Student: The target is a protein adenylyltransferase with this sequence: MKTFQEIREILTENKEKIQGTYKVKKLGIFGSYVRGEQREDSDVDVLVTFEEPVSLLKLVNFENYLQDMTGTKMDVVPEKSIRPELRDIILDEVIYI

The starting design is a 67-residue minibinder: MTRFERIVEQFGEEKARRLVRDNRRYEVAEDEEALRLYSEDARAFLREVREFLREYREYARERGLPQ

A model of the two together, with the target as the first chain:
Amino acid sequence: MKTFQEIREILTENKEKIQGTYKVKKLGIFGSYVRGEQREDSDVDVLVTFEEPVSLLKLVNFENYLQDMTGTKMDVVPEKSIRPELRDIILDEVIYI
Amino acid sequence: MTRFERIVEQFGEEKARRLVRDNRRYEVAEDEEALRLYSEDARAFLREVREFLREYREYARERGLPQ
Repeated sequence: MKTFQEIREILTENKEKIQGTYKVKKLGIFGSYVRGEQREDSDVDVLVTFEEPVSLLKLVNFENYLQDMTGTKMDVVPEKSIRPELRDIILDEVIYI
Repeated sequence: MTRFERIVEQFGEEKARRLVRDNRRYEVAEDEEALRLYSEDARAFLREVREFLREYREYARERGLPQ
């Protein structure tokens, strides 16, 4: 199981490639990994915004791309799809890459 | 073919079923007040997600998989 810092380093090292390949505007990590509360079966929660509206298929492609890059299961969430009641909570804890 | 079936074909059934699990929270029908809190682009994406979840239910029923 990788730590938050290990995942952050991998994504940071590949930031330009990620942004160029998938037209990502912002990329951040939130949830249990940021809080140090992850278990072995925990997904890394990733917050993303894209330059253009995204389809579900493209989002799944992107999620798999990050999973292959990090060797860690990802749950990629578009910022605009966050439930309103959770928005402030998530945005307060997210760490952007 | 459906979006669910495309995801199965490209990424495998296990990945597709995990996506269903991770997005099950969107199965609940949203009332009009909740929908007003989302942008038009977000509502379109969430409709796509709910359609994907519905497609899984049909896929699972046909194959005897857990709902």

Where do they meet?

Tutor: Every structure and outcome here is computed, and none of these binders has been made or measured. The site has a hydrophobic patch around target Leu56, Leu59 and Val60, a charged area with Glu63, Lys73 and Asp75, and a loop from Lys80 to Arg83. Binder helices 1 and 4 cover the patch, while helix 2 runs past the charges toward the loop. Each mutant is compared with the template, the best design so far.

Student: What does p.Asn23Leu do to the binder?

Tutor: Asn23, in helix 2, has no steady contact with the target. The mutant scores above the starting design and becomes the template. Leu23 rests against target Leu56, so the gain probably comes from extending the hydrophobic cover there. Elsewhere, binder Arg25 gains a salt bridge to target Asp75, and binder Leu37 leaves target Pro84.

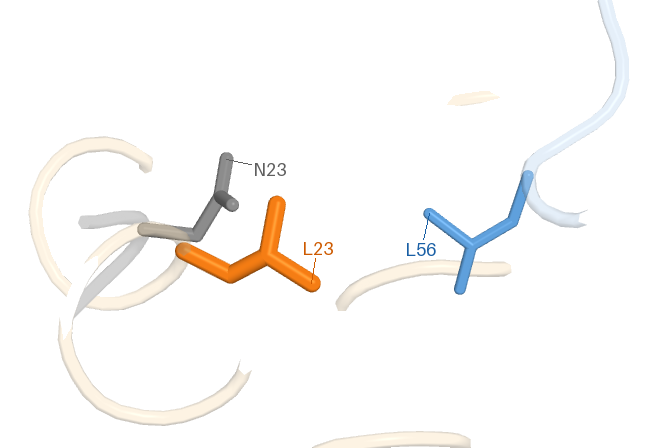
The p.Asn23Leu replacement, with the old side chain in gray, the new one in orange and target Leu56 in blue. The close-ups each come from a single predicted structure, whose polar contacts are dashed; a bond that most other predictions lack is treated as absent in the text.

Student: And p.Ile7Phe?

Tutor: Ile7, in helix 1, also touches target Leu56. This mutant scores far below the template. It cannot be placed reliably on the target, so its contacts are unknown, but a rigid ring may fit poorly where isoleucine sits.

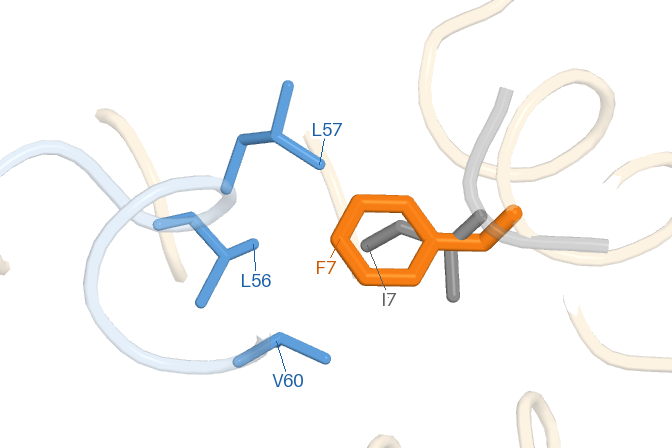
The p.Ile7Phe mutant laid onto the template's pose, beside target Leu56, Leu57 and Val60.

Student: What about p.Phe45Glu?

Tutor: Phe45, in helix 4, lies against target Val54, Ser55, Leu56, Leu59, Pro78 and Ser81. Glutamate is predicted to destabilize the complex severely. No dependable arrangement emerges, and a charge is presumably costly to bury in this largely nonpolar spot.

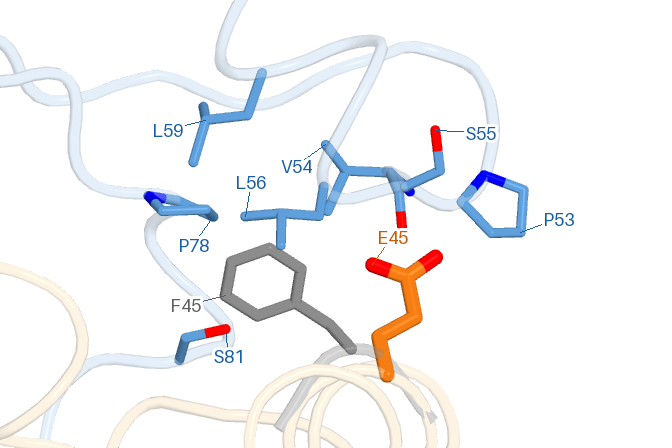
The p.Phe45Glu mutant laid onto the template's pose, near target Val54, Leu56, Leu59 and Pro78.

Student: How does p.Phe45Leu fare?

Tutor: It replaces the same ring, with the same neighbours, by a smaller hydrophobic group. The mutant scores below the template. Leu45 keeps only target Leu56, and binder Gln10, Ala42 and Glu48 lose contacts too. Leucine seems too small to span the surface that the ring covers.

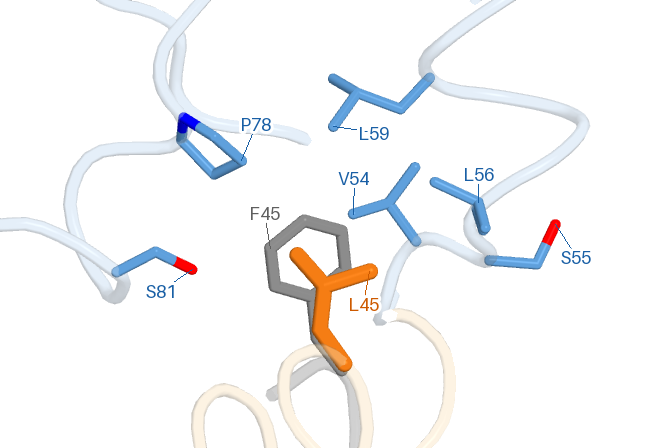
The p.Phe45Leu replacement among target Val54, Ser55, Leu56, Leu59, Pro78 and Ser81.

Student: What happens with p.Tyr26Arg?

Tutor: Tyr26, in helix 2, leans on target Ser81. Arginine is predicted to be very harmful, leaving the binder's placement uncertain. A flexible, charged chain may be a poor substitute for the flat ring, though there are no contacts to confirm that.

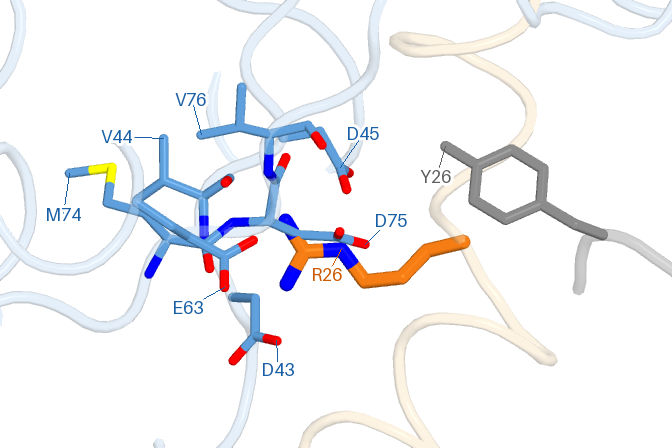
The p.Tyr26Arg mutant laid onto the template's pose, near target Asp43, Asp45, Glu63 and Asp75.

Student: And p.Tyr38Ile?

Tutor: Tyr38 sits in a binder loop and touches target Ser81 and Pro84. The mutant scores far below the template and has no trustworthy binding position. Aromatic rings often stack well on proline, which the shorter, branched isoleucine may be unable to imitate.

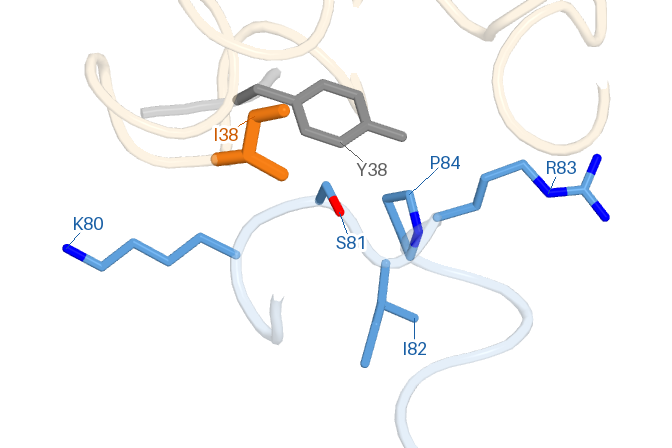
The p.Tyr38Ile replacement beside target residues Lys80 to Pro84.

Student: What does p.Ile7Leu do?

Tutor: It swaps the isoleucine that touches target Leu56 for its isomer. This is predicted to destabilize the complex greatly, and the binder's position is unresolved. Since both leucine and phenylalanine are hydrophobic, isoleucine's particular shape may matter, at the interface or within the binder's own fold.

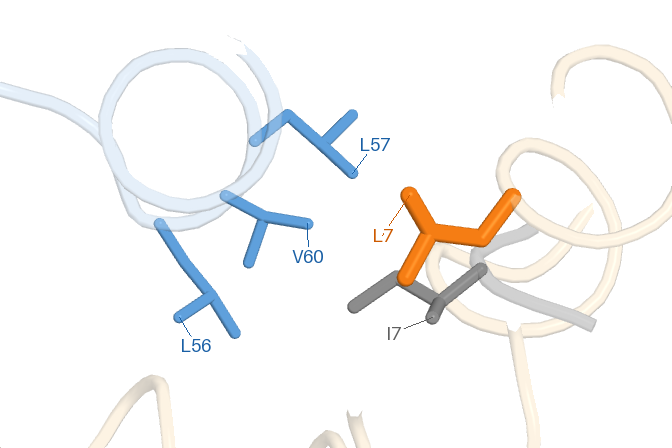
The p.Ile7Leu replacement next to target Leu56, Leu57 and Val60.

Student: How about p.Phe45Trp?

Tutor: This enlarges the ring that lies between target Val54, Leu56 and Pro78. The mutant scores far below the template, with no reliable placement. Taken with the leucine result, that suggests a space fitted to phenylalanine, with little room to spare.

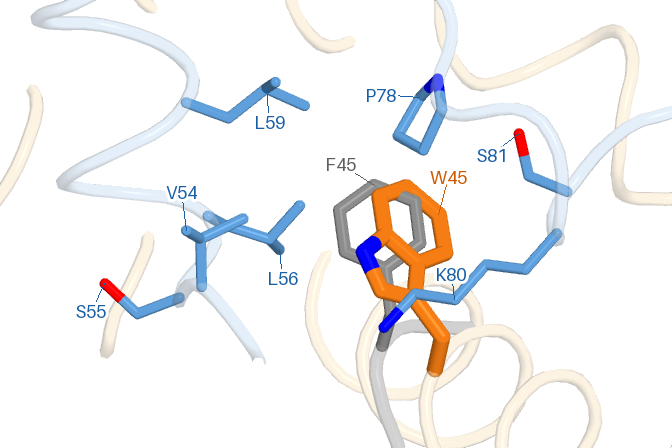
The p.Phe45Trp replacement with target Val54, Leu56, Leu59, Pro78 and Lys80.

Student: And p.Phe45Asn?

Tutor: Here a small, neutral amide takes the ring's place on that same patch. It is predicted to be harmful, and the new contacts cannot be read with confidence. Asparagine carries no charge, so the loss of nonpolar surface is probably a cost in itself.

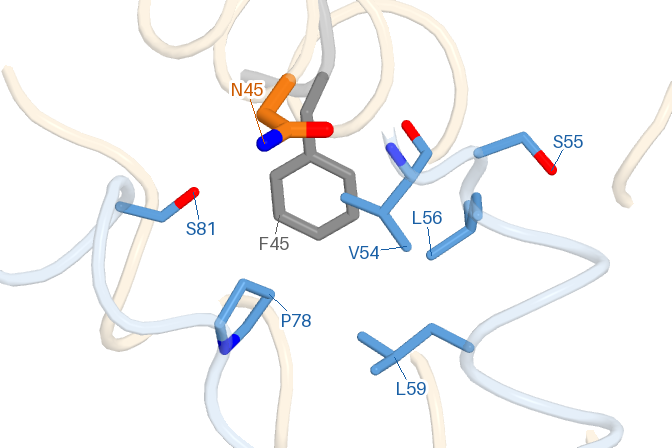
The p.Phe45Asn mutant laid onto the template's pose, among target Val54, Leu56, Leu59 and Pro78.

Student: What comes of p.Gln10Phe?

Tutor: In the template, Gln10 of helix 1 forms a hydrogen bond with target Asn61. The replacement is predicted to be very harmful, and no convincing complex results. Phenylalanine's side chain cannot make that bond, although this alone may not explain so large a drop.

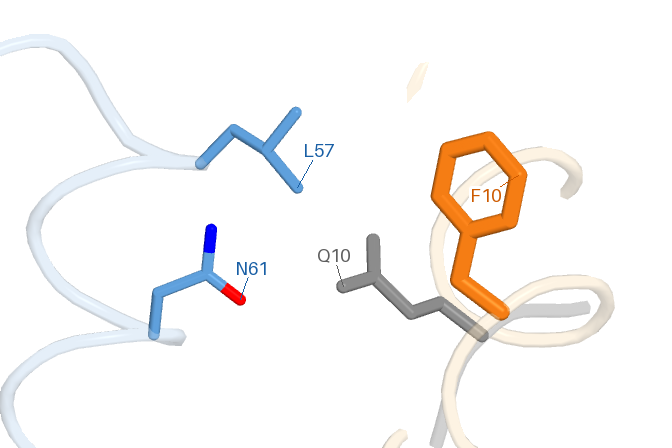
The p.Gln10Phe replacement beside target Leu57 and Asn61.

Student: What about p.Glu48Trp?

Tutor: Glu48, in helix 4, touches target Ser55 and Leu56 and hydrogen-bonds to the Leu56 backbone. Tryptophan is predicted to destabilize the complex strongly, with the binder's orientation left in doubt. The carboxylate probably accepts a bond from a backbone NH at the start of the target helix, a job a bulky indole cannot do.

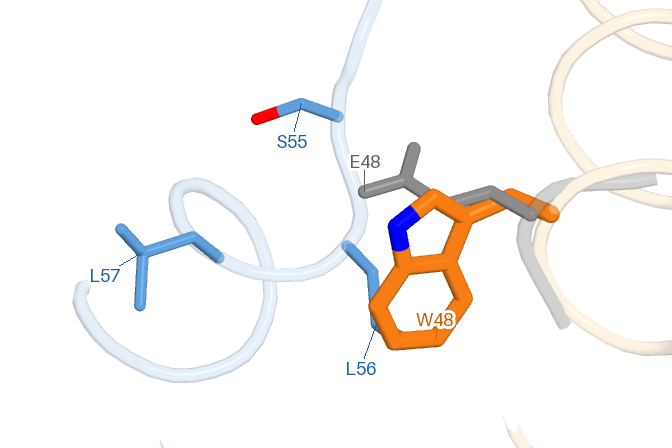
The p.Glu48Trp mutant laid onto the template's pose, by target Ser55, Leu56 and Leu57.

Student: And p.Glu27Tyr?

Tutor: Glu27, in the loop after helix 2, makes no lasting target contact. The mutant scores far above the template and takes its place, keeping Leu23. Tyr27 lies against target Val77, Pro78, Ser81 and Ile82, and its backbone hydrogen-bonds to target Arg83. The backbones of binder Arg24 and Arg25 also gain bonds to Arg83. The ring probably fills unused surface and anchors this stretch, outweighing the salt bridges lost from binder Arg25 to target Asp75 and from binder Asp41 to target Lys80.

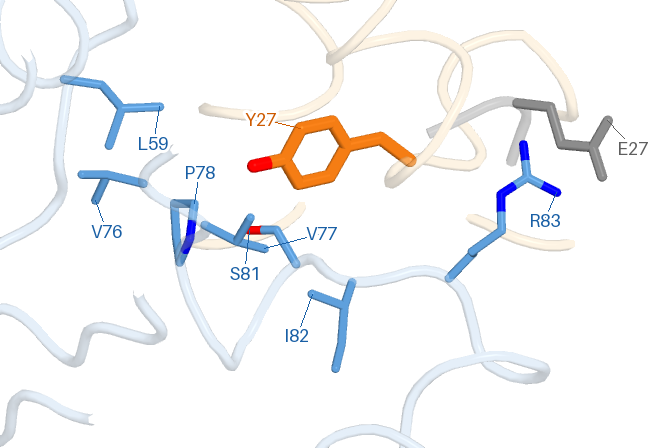
The p.Glu27Tyr replacement, with the old binder laid onto the new pose, near target Val77, Pro78, Ser81, Ile82 and Arg83.

Student: How does p.Tyr27Trp compare?

Tutor: It puts a larger ring where tyrosine meets the target between Val77 and Arg83. This mutant scores below the template. Trp27 only grazes target Ser81 and Arg83. Despite some new polar contacts elsewhere, binder Arg24 loses its bond to target Arg83, and binder Tyr26 parts from target Leu86. The indole seems too bulky to settle where tyrosine does.

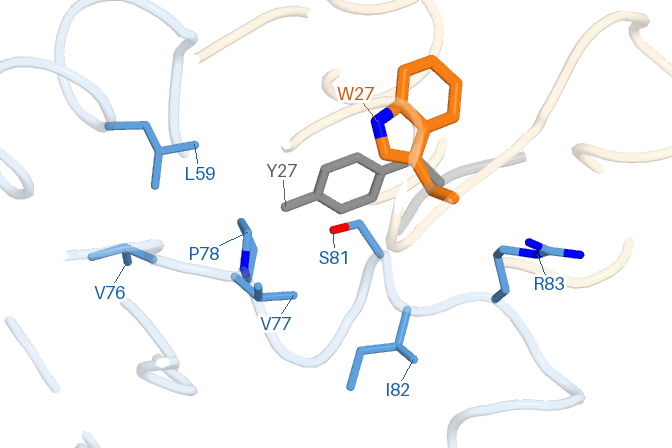
The p.Tyr27Trp replacement with target Val77, Pro78, Ser81, Ile82 and Arg83.

Student: What does p.Asp22Lys do?

Tutor: Asp22, in helix 2, touches target Asp75 and lies near target Asp43, putting negative charges close together. Lysine is predicted to stabilize the complex, and this mutant becomes the template. Lys22 forms salt bridges with target Glu63 and Asp75 and a hydrogen bond to the backbone of target Val76. Other contacts shift too, but the likeliest reason is that repulsion turns into attraction.

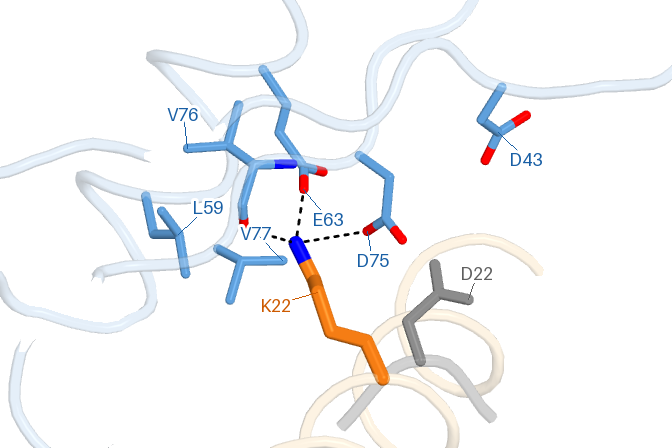
The p.Asp22Lys replacement among target Asp43, Glu63, Asp75 and Val76.

Student: What about p.Ile7Phe on this template?

Tutor: Ile7 touches target Leu56 here as well. The replacement is predicted to be harmful. This time the contacts can be read: Phe7 reaches target Leu56, Leu57 and Val60. However, binder Lys15 loses its salt bridge to target Glu63, and binder Tyr27 trades its hydrogen bond to the target Pro78 backbone for nonpolar contacts. The ring may nudge the binder out of position, so touching more locally need not help overall.

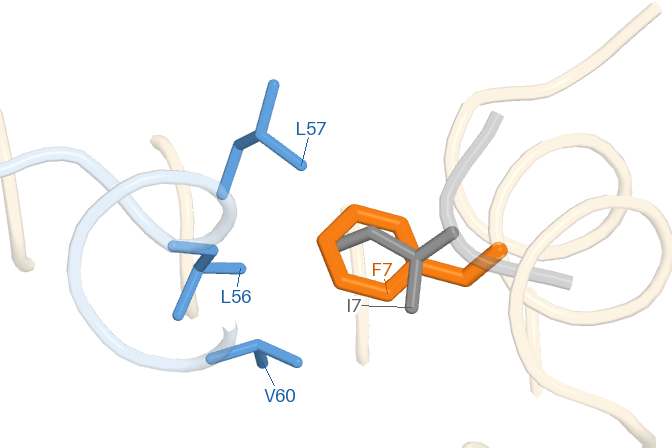
The p.Ile7Phe replacement beside target Leu56, Leu57 and Val60.

Student: And p.Asp41Gly?

Tutor: In this template, Asp41 of helix 4 again has a salt bridge with target Lys80. Glycine is predicted to be harmless, scoring about level, and the template stays. Gly41 merely brushes target Pro53. The lost bridge apparently contributes little, as is common for charge pairs exposed to water.

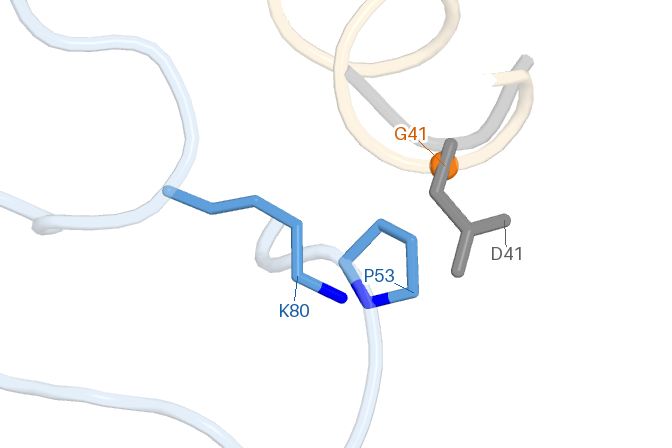
The p.Asp41Gly replacement near target Pro53 and Lys80.

Student: What happens with p.Arg18Phe?

Tutor: Arg18, in helix 2, sits near target Lys73, another positive charge. The mutant scores about the same as the template and is not carried forward. Phe18 touches target Asp75, while binder Lys22 loses its close packing against that residue. Any relief from repulsion may be offset by that loss.

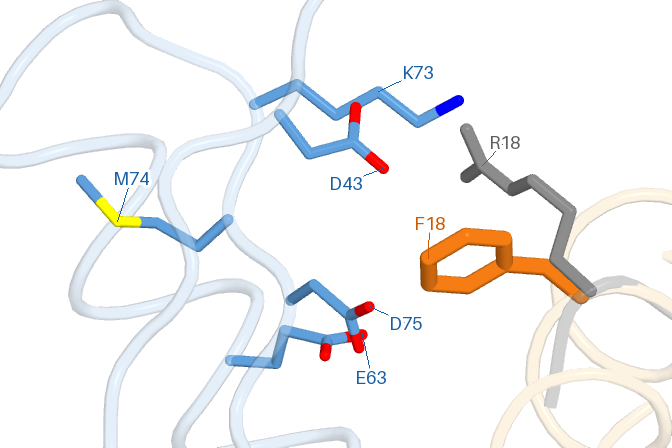
The p.Arg18Phe replacement with target Glu63, Lys73, Met74 and Asp75.

Student: Which design is best overall?

Tutor: The one carrying p.Asp22Lys, p.Asn23Leu and p.Glu27Tyr: MTRFERIVEQFGEEKARRLVRKLRRYYVAEDEEALRLYSEDARAFLREVREFLREYREYARERGLPQ

It scores far above the starting design, and its interface is predicted with confidence.

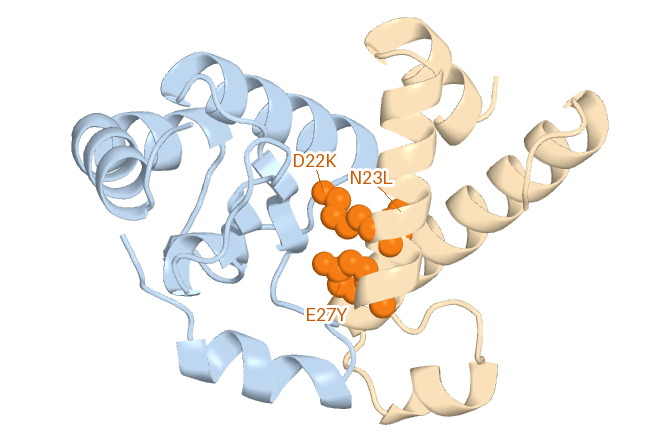
The whole final complex, with the target in pale blue, the binder in pale orange and the side chains that differ from the start as orange spheres.

Student: So what does this target want from a binder?

Tutor: The predictions favor closely fitted hydrophobic cover around target Leu56, supplied by binder Ile7, Leu23, Phe45 and Phe52, with Glu48 bonding to the target backbone. At the target loop around Ser81 and Arg83, they favor tyrosines at binder positions 26, 27 and 38. In the final complex, Tyr26 also reaches target Phe30, Val77, Leu86 and Ile90. Facing target Glu63 and Asp75, they favor a positive side chain, lysine, at binder position 22.

Binder positions 18 and 41 tolerate the one replacement tried at each. The predictions argue against an acid at 22, a larger ring at 27 or 45, a smaller or polar residue at 45, and leucine or phenylalanine at 7. They also disfavor giving up the rings at 26 and 38, or trading the hydrogen bonds of Gln10 and Glu48 for aromatic bulk.